# Reading a minibinder's interface with a Moraxella PIN domain

The starting design is a 92-residue minibinder that lays two helices against its target, a predicted nucleic-acid-binding protein from Moraxella containing a PIN domain. Every structure and outcome here comes from comparing computer predictions, and none is measured.

Target sequence: MSDKAFIDTNILVYTVDGRFAQKRQIALDLIAGLQANHQLVISTQVLQEFYNVTTHKLKLDPVDMQGMVAKFSQLPTVLTDVSLIEQGIRVSIHHKLRLWDALMIVAGVRADCKIMYSEDLTHGQIIQGIRILNPFKEN

Starting binder: SEEIEREARALAAEVRDLALEAVNLMDEIVARDPSSREEIERLARAVAHRSALVIISGMLEPGSEEFKRDARRIKAALRRLVRELRGRLGLN

Structure prediction before any mutation:
Amino acid sequence: MSDKAFIDTNILVYTVDGRFAQKRQIALDLIAGLQANHQLVISTQVLQEFYNVTTHKLKLDPVDMQGMVAKFSQLPTVLTDVSLIEQGIRVSIHHKLRLWDALMIVAGVRADCKIMYSEDLTHGQIIQGIRILNPFKEN
Amino acid sequence: SEEIEREARALAAEVRDLALEAVNLMDEIVARDPSSREEIERLARAVAHRSALVIISGMLEPGSEEFKRDARRIKAALRRLVRELRGRLGLN
Repeated sequence: MSDKAFIDTNILVYTVDGRFAQKRQIALDLIAGLQANHQLVISTQVLQEFYNVTTHKLKLDPVDMQGMVAKFSQLPTVLTDVSLIEQGIRVSIHHKLRLWDALMIVAGVRADCKIMYSEDLTHGQIIQGIRILNPFKEN
Repeated sequence: SEEIEREARALAAEVRDLALEAVNLMDEIVARDPSSREEIERLARAVAHRSALVIISGMLEPGSEEFKRDARRIKAALRRLVRELRGRLGLN
């Protein structure tokens, strides 16, 4: 059985970021591999953050990014409810994480993910039973 | 079907590889001629998000006629672009 893996927002952002060709390729290959094995999980927060970052920080065309969100929304997507928010706040306090990171961790827990791919969180650490892996730290 | 998914992955991989080659050539052009940076960065952004939409569509909608049509169109455009970029670098 292949373990489910949660994908952090910035990994999706790299798929459309032409400034980082190698990271873009790594992100696309990772997503393709996980999707082929039905391992890939995201959340509504990831979709919201993807649209905001790509259109506001990267200044990419809003209609093109709308299309990307529509495609990514076909993935298994954890919905945010009050219970997830309350749990995320507790995790944020306990682990001294930013709320947004803690919410993604809790979404991963709810989907029974064993892995979270993230560039920003510490590679190799375990949070709430989820191992953090940085796909760009292959050396 | 599994065959449809396999064919879609192969087509998406061709687009992905061509897009990567184009971006790498663009990086080399800017390294040799920094005055080209604005032109090349605009081109790199177009390559990145247009090819990404097609590549992701192939992963998620492998049987779609829209995906197949767009992927073939983008592949042809990328082949022309790669050829032009190689010419600018004297690699033909």

The binder's second helix supplies most contacts. Its Ala52, Leu53, Ile55 and Ile56 meet the target's hydrophobic Val16, Met68, Leu28 and Phe72, flanked by polar links to target Arg24, Asp64 and Lys71. The first helix reaches target Gln25, Leu28 and Asp29. This design is our initial running best.

## The second helix and the loop beyond it

Design 1. True or false: swapping binder Ser51 to Trp and Leu53 to Ile strengthens predicted binding.

Result: False; predicted binding gets weaker. Ser51 hydrogen-bonds to target Arg24, and Leu53 rests against target Met68. The variant cannot be placed reliably, so its contacts are unknown. Tryptophan may crowd the arginine, or isoleucine's different branching may fit poorly.

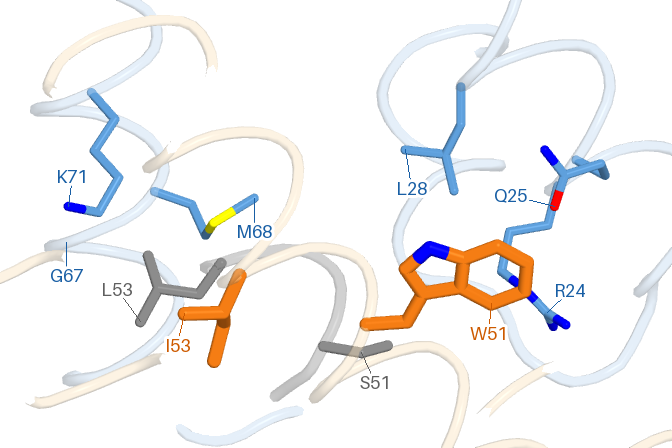
Ser51 to Trp and Leu53 to Ile near target Arg24 and Met68, with old side chains gray, new ones orange and target residues blue. Each close-up shows one of several predicted models, with close polar atoms joined by dashes; only those that persist from model to model count as bonds in the text.

Design 2. If Ala48 to Tyr, Ala52 to Asp and Ile56 to Met were the only differences from the running best, would binding remain the same?

Result: No, it is predicted to decrease sharply. The original residues touch target Arg24, Val16 and Phe72, respectively, and no dependable complex emerges after the swaps. Burying aspartate's charge beside a valine could be costly, though its effect is not isolated.

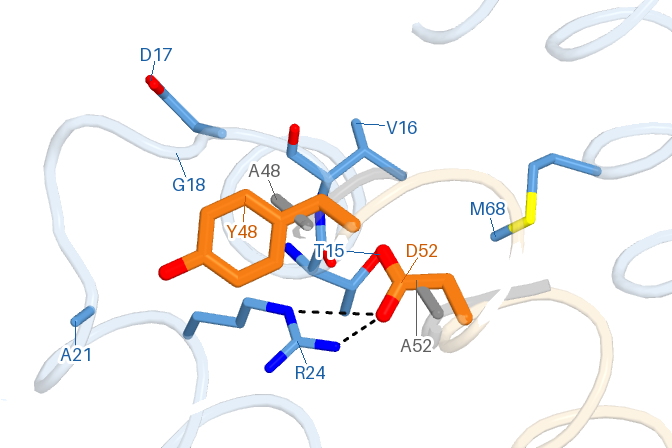
Ala48 to Tyr and Ala52 to Asp near target Val16 and Arg24.

Design 3. Suppose I'm deciding whether to order a variant with Leu20 to Phe, Ala52 to Leu and Ile56 to Phe. Does it bind better or worse than the running best?

Result: Worse; modelled binding drops. Leu20, on the first helix, lies against target Gln25, while Ala52 and Ile56 meet target Val16 and Phe72. All three replacements are hydrophobic but larger, suggesting crowding, though the variant's placement is too uncertain to tell.

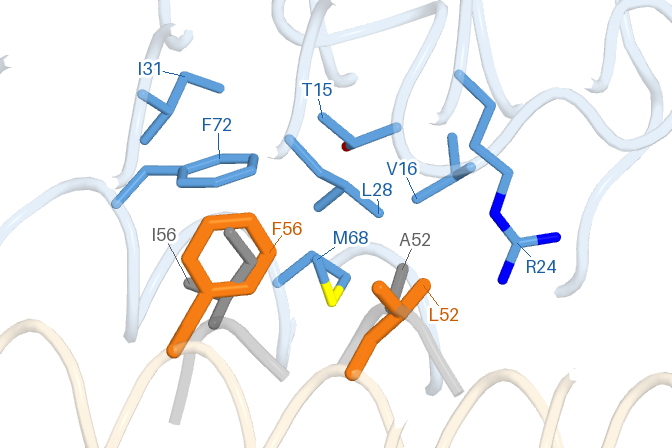
Ala52 to Leu and Ile56 to Phe near target Val16 and Phe72.

Design 4. Does binding survive Ser51 to Ala intact?

Result: No, it weakens in the prediction. Alanine lacks the hydroxyl that bonds to target Arg24. No trustworthy structure results, but this lone swap suggests that the hydrogen bond helps seat the helix.

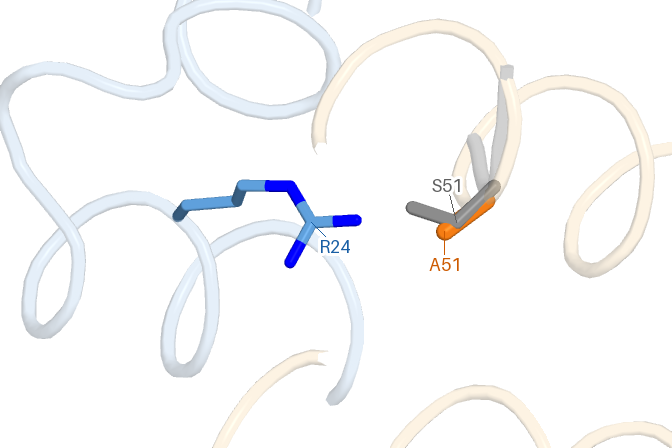
Ser51 to Ala beside target Arg24.

Design 5. How is the thermodynamic favourability of binding affected by Met59 to Phe and Glu61 to Trp?

Result: Computed favourability goes down steeply. Met59 touches target Ala32, while Glu61, in the following loop, makes a salt bridge to target Lys71 and a hydrogen bond to target Gln74. Losing the charge or adding two rigid rings could hurt; the new contacts remain unresolved.

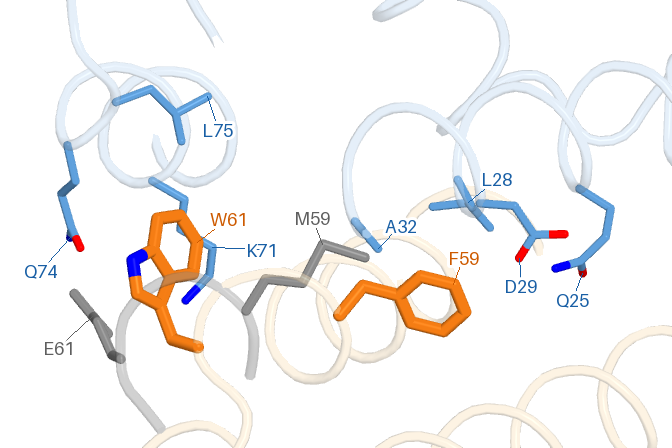
Met59 to Phe and Glu61 to Trp near target Ala32, Lys71 and Gln74.

Design 6. Do Ala48 to Lys and Ile55 to Leu give better affinity than the running best has?

Result: No, much poorer predicted affinity. Ala48 nestles against target Arg24 and hydrogen-bonds to it through the backbone, while Ile55 meets target Leu28. Lysine may repel the arginine, but without a reliable complex, or either swap alone, that remains a guess.

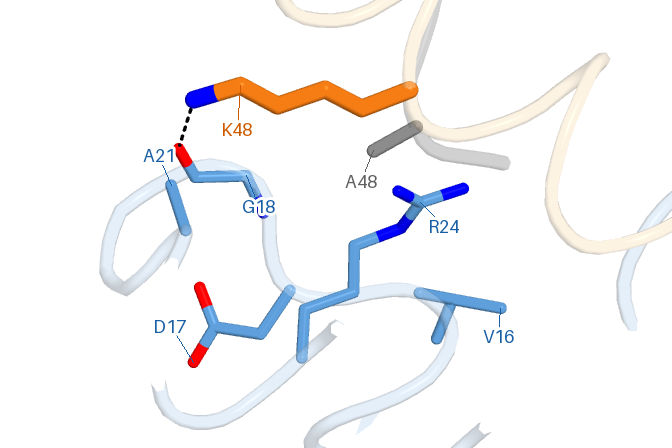
Ala48 to Lys near target Val16, Ala21 and Arg24.

Design 7. True or false: Ala48 to Phe with Glu61 to Gly strengthens binding.

Result: False; predicted binding is essentially unchanged. Phe48 keeps the backbone bond to target Arg24 and reaches target Ala21. Gly61 gives up the links to target Lys71 and Gln74, and binder His49 and Ala52 each lose some contact. Gains and losses may cancel. The starting design remains the running best.

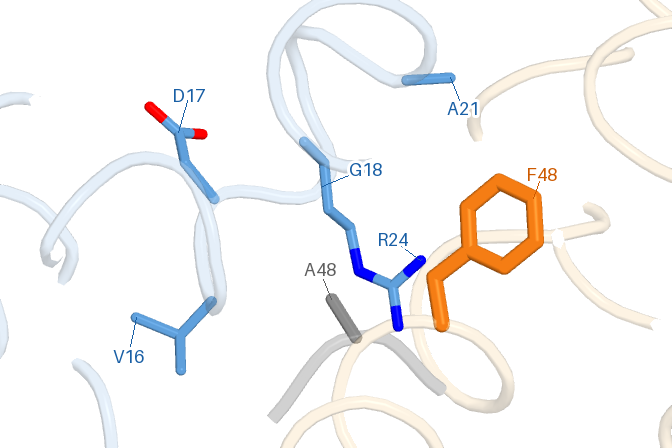
Ala48 to Phe near target Ala21 and Arg24.

## Around target Asp64, Lys71 and the Asp17 loop

Design 8. If Arg45 to Glu and His49 to Ile were the only differences, would binding remain the same?

Result: No, it is predicted to increase greatly. On the second helix, Glu45 settles against target Leu60, which arginine only grazed. Ile49 loses histidine's hydrogen bond to target Asp64 but lies against target Leu60, Asp64 and Met65, a partly greasy patch that plausibly suits it. Binder Arg50 gains a salt bridge to target Asp64, and binder Ser57 a hydrogen bond to target Lys71. Both swaps carry forward, their separate contributions unknown.

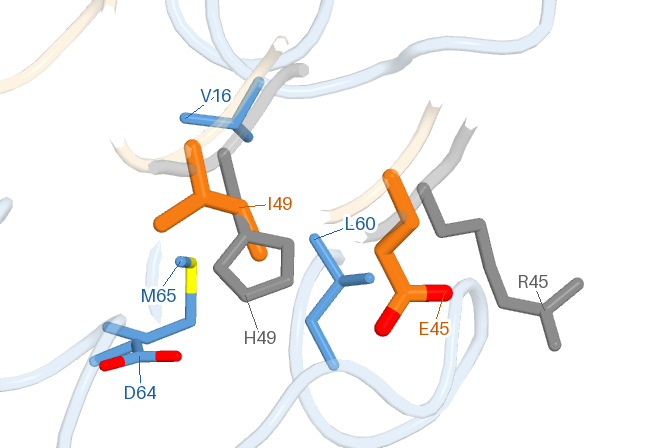
Arg45 to Glu and His49 to Ile near target Leu60, Asp64 and Met65.

Design 9. Before ordering a Ser57 to Ile variant, should I expect better or worse binding than the running best?

Result: Worse; predicted binding drops a long way. Isoleucine still touches target Lys71 but cannot replace serine's hydrogen bond. A new salt bridge from binder Glu66 to that lysine apparently fails to compensate, suggesting that position 57 suits a small polar group.

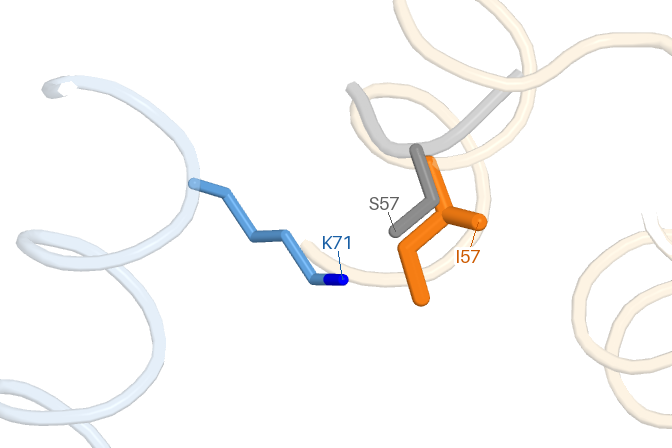
Ser57 to Ile beside target Lys71.

Design 10. Does binding survive Arg16 to Ser, Glu45 to Tyr and Arg50 to Gln intact?

Result: Yes, and it is predicted to improve. Tyr45 keeps contact with target Leu60 and spreads across the target's Asp17, Gly18 and Arg19 loop, hydrogen-bonding to both charged residues. A broad ring with a polar tip seems well matched here. Ser16 trades a salt bridge with target Asp29 for a hydrogen bond to target Gln25, and Gln50 loses the bridge to target Asp64. All three swaps join the running best and share the credit.

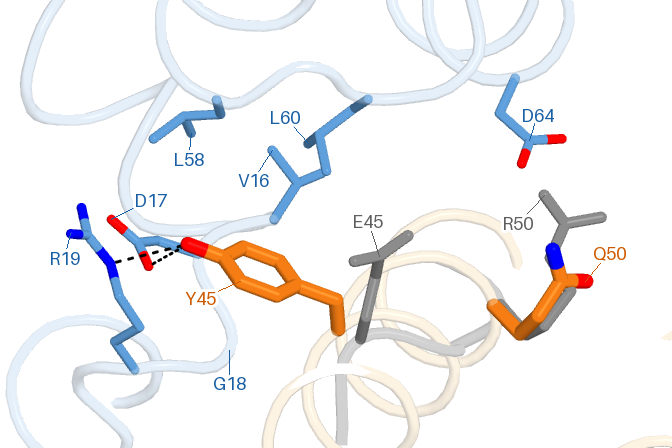
Glu45 to Tyr and Arg50 to Gln near target Asp17, Arg19 and Asp64.

Design 11. How do Tyr45 to Asp and Glu61 to Gln affect the thermodynamic favourability of binding?

Result: It goes down heavily in the model. Aspartate lacks tyrosine's reach across the loop and brings negative charge toward target Asp17, while glutamine cannot keep the salt bridge to target Lys71. Either could matter, and where the variant sits is uncertain.

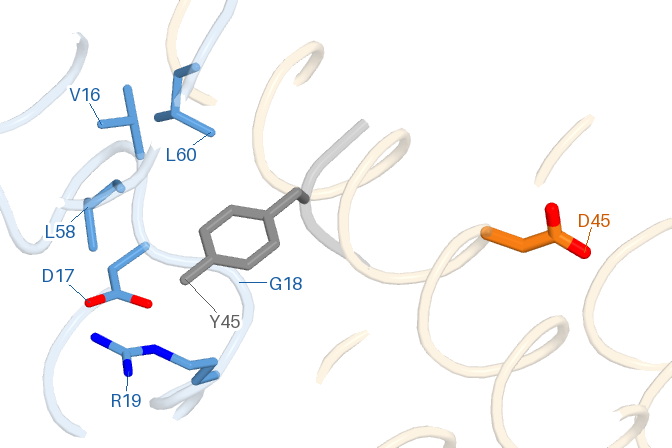
Tyr45 to Asp, overlaid on the earlier design's pose, near target Asp17, Arg19 and Leu60.

## The first helix and the central patch

Design 12. Does Ser16 to Arg give better affinity than the running best has?

Result: No, about equal predicted affinity. Arginine restores the salt bridge to target Asp29 and touches target Gln25 without serine's hydrogen bond. Binder Ser57 also loses its bond to target Lys71. The trade looks even, and Ser16 stays.

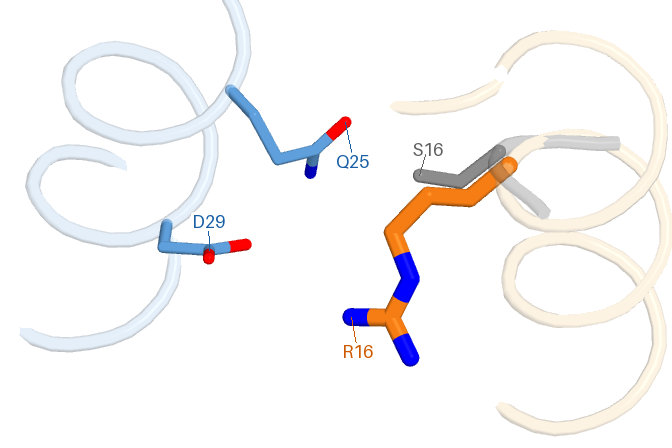
Ser16 to Arg near target Gln25 and Asp29.

Design 13. True or false: Glu41 to Asp with Ile56 to Tyr strengthens binding.

Result: False; computed binding is essentially unchanged. Asp41, on the second helix, touches target Arg19 as glutamate does. Tyr56 leaves target Leu28, keeps target Phe72, reaches target Met68 and hydrogen-bonds to target Thr15. Losses elsewhere, including binder Tyr45's bond to target Asp17, may offset those gains. Neither swap is kept.

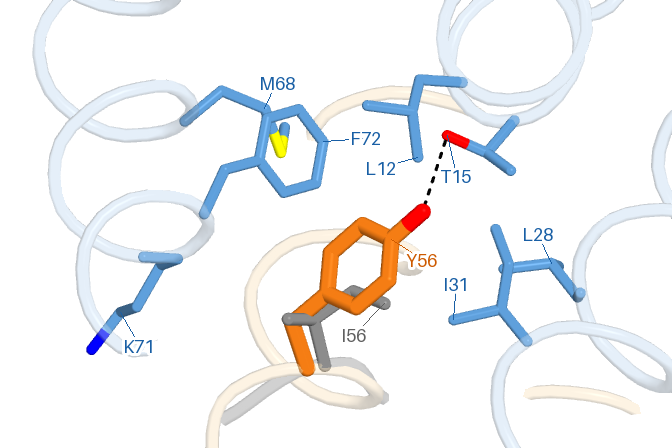
Ile56 to Tyr among target Thr15, Leu28, Met68 and Phe72.

Design 14. If Val23 to Leu were the only difference from the running best, would binding remain the same?

Result: No, it is expected to increase. From the first helix, valine reaches only target Ala21. The longer leucine also meets target Gly18 and Arg24, probably filling spare room, although binder Tyr45 loses touch with that glycine. Leu23 carries forward.

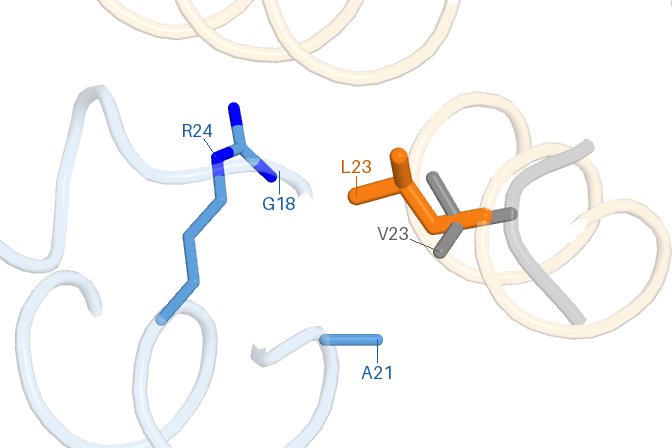
Val23 to Leu near target Gly18, Ala21 and Arg24.

## Facing target Arg19, Arg24 and their neighbours

Design 15. I'm weighing an order for Glu41 to Asp, Ile55 to Leu and Ser57 to Ala together. Does this variant bind better or worse than the running best?

Result: Much worse; predicted binding falls sharply. The original residues contact target Arg19, Leu28 and Lys71, respectively, and the variant finds no convincing placement. Alanine removes the hydroxyl that bonds to the lysine, but the other swaps, however conservative they look, may also contribute.

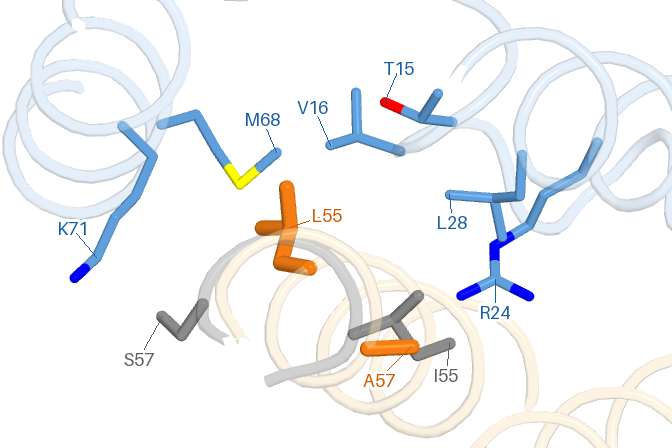
Ile55 to Leu and Ser57 to Ala, overlaid on the earlier design's pose, near target Leu28 and Lys71.

Design 16. Does binding survive Ala48 to Ser and Met59 to Phe intact?

Result: Yes, predicted binding is intact and about the same. Ser48 adds hydrogen bonds to target Arg24 and the backbone of target Gly18, while binder Tyr45 loses its bond to target Asp17. Phe59 covers target Ile31, Ala32 and Gln35 just as methionine does. New hydrogen bonds often merely replace bonds to water, which may explain the tie. The running best stands.

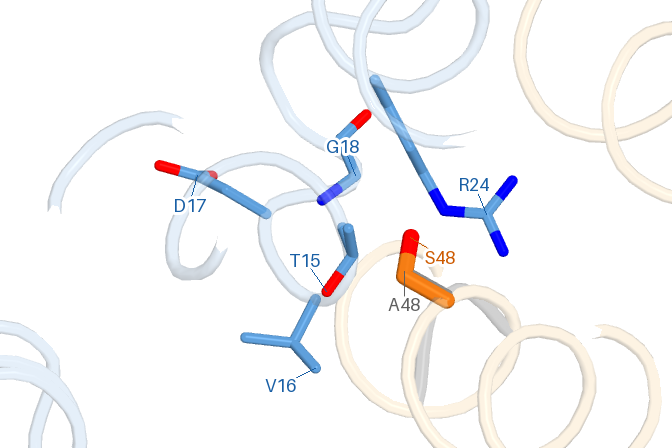
Ala48 to Ser near target Val16, Gly18 and Arg24.

Design 17. How is the thermodynamic favourability of binding affected by Leu23 to Glu?

Result: It is predicted to go down. Glutamate forms a salt bridge with target Arg24 but keeps close packing only with target Ala21. Binder Leu20 also loses target Ala21 and Gln25, and binder Ser57 its bond to target Lys71. Hydrophobic fit seems worth more here than pairing charges.

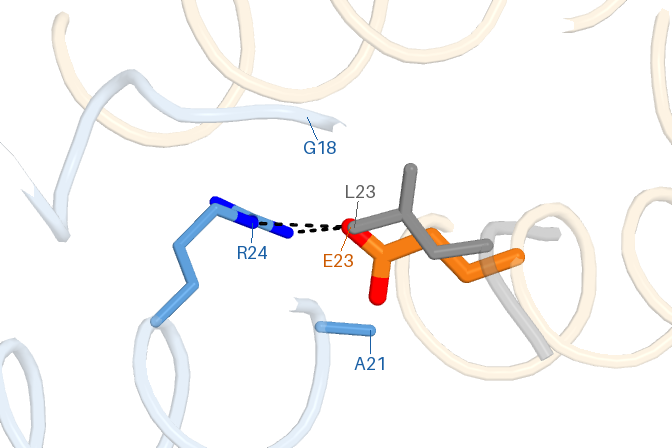
Leu23 to Glu near target Gly18, Ala21 and Arg24.

Design 18. Does Glu41 to Asp alone give better affinity than the running best has?

Result: No, far poorer predicted affinity. Glu41 leans on target Arg19, and shortening it leaves no reliable complex. Yet Asp41 keeps that contact and is tolerated in design 13, alongside Tyr56 and Val23. The effect seems to depend on context, and the contacts do not explain it.

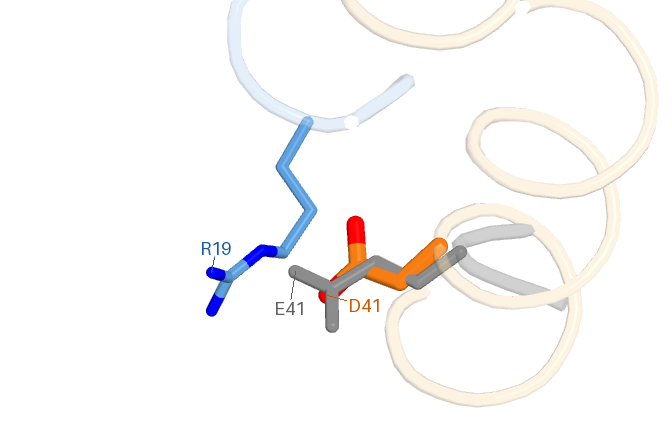
Glu41 to Asp, overlaid on the earlier design's pose, beside target Arg19.

## The whole interface

The overall best is design 14: SEEIEREARALAAEVSDLALEALNLMDEIVARDPSSREEIERLAYAVAIQSALVIISGMLEPGSEEFKRDARRIKAALRRLVRELRGRLGLN

It is predicted to bind far better than the start, and carries Arg16 to Ser, Val23 to Leu, Arg45 to Tyr, His49 to Ile and Arg50 to Gln.

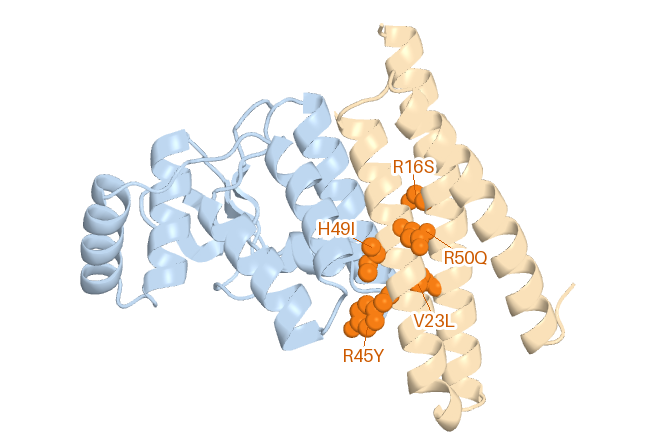
The final complex, with the target pale blue, the binder pale orange and side chains that differ from the start as orange spheres.

The predictions favor a hydrophobic stripe along the binder's second helix: Ile49 against target Val16, Leu60 and Met65, a small Ala52, and Leu53, Ile55 and Ile56 against target Met68, Leu28 and Phe72. Near the target's Asp17 loop, they favor leucine at binder position 23 and a ring that can hydrogen-bond at 45. Leu23 is supported by single swaps, whereas Tyr45 and Ile49 each arrive with other changes.

Small hydroxyl side chains are favored at binder positions 51 and 57, facing target Arg24 and Lys71, and glutamate is the safer choice at 41. There is more freedom at 16, which takes serine or arginine, and in some combinations at 48, 59 and 61.

The clearest things to avoid are alanine at 51, isoleucine at 57, glutamate at 23 and, in the best design, aspartate at 41. Combined swaps also caution against charge or bulk at 52, lysine at 48, aspartate at 45 and leucine at 55. An extra salt bridge or hydrogen bond is no guarantee of better predicted binding, especially when existing contacts are lost along the way.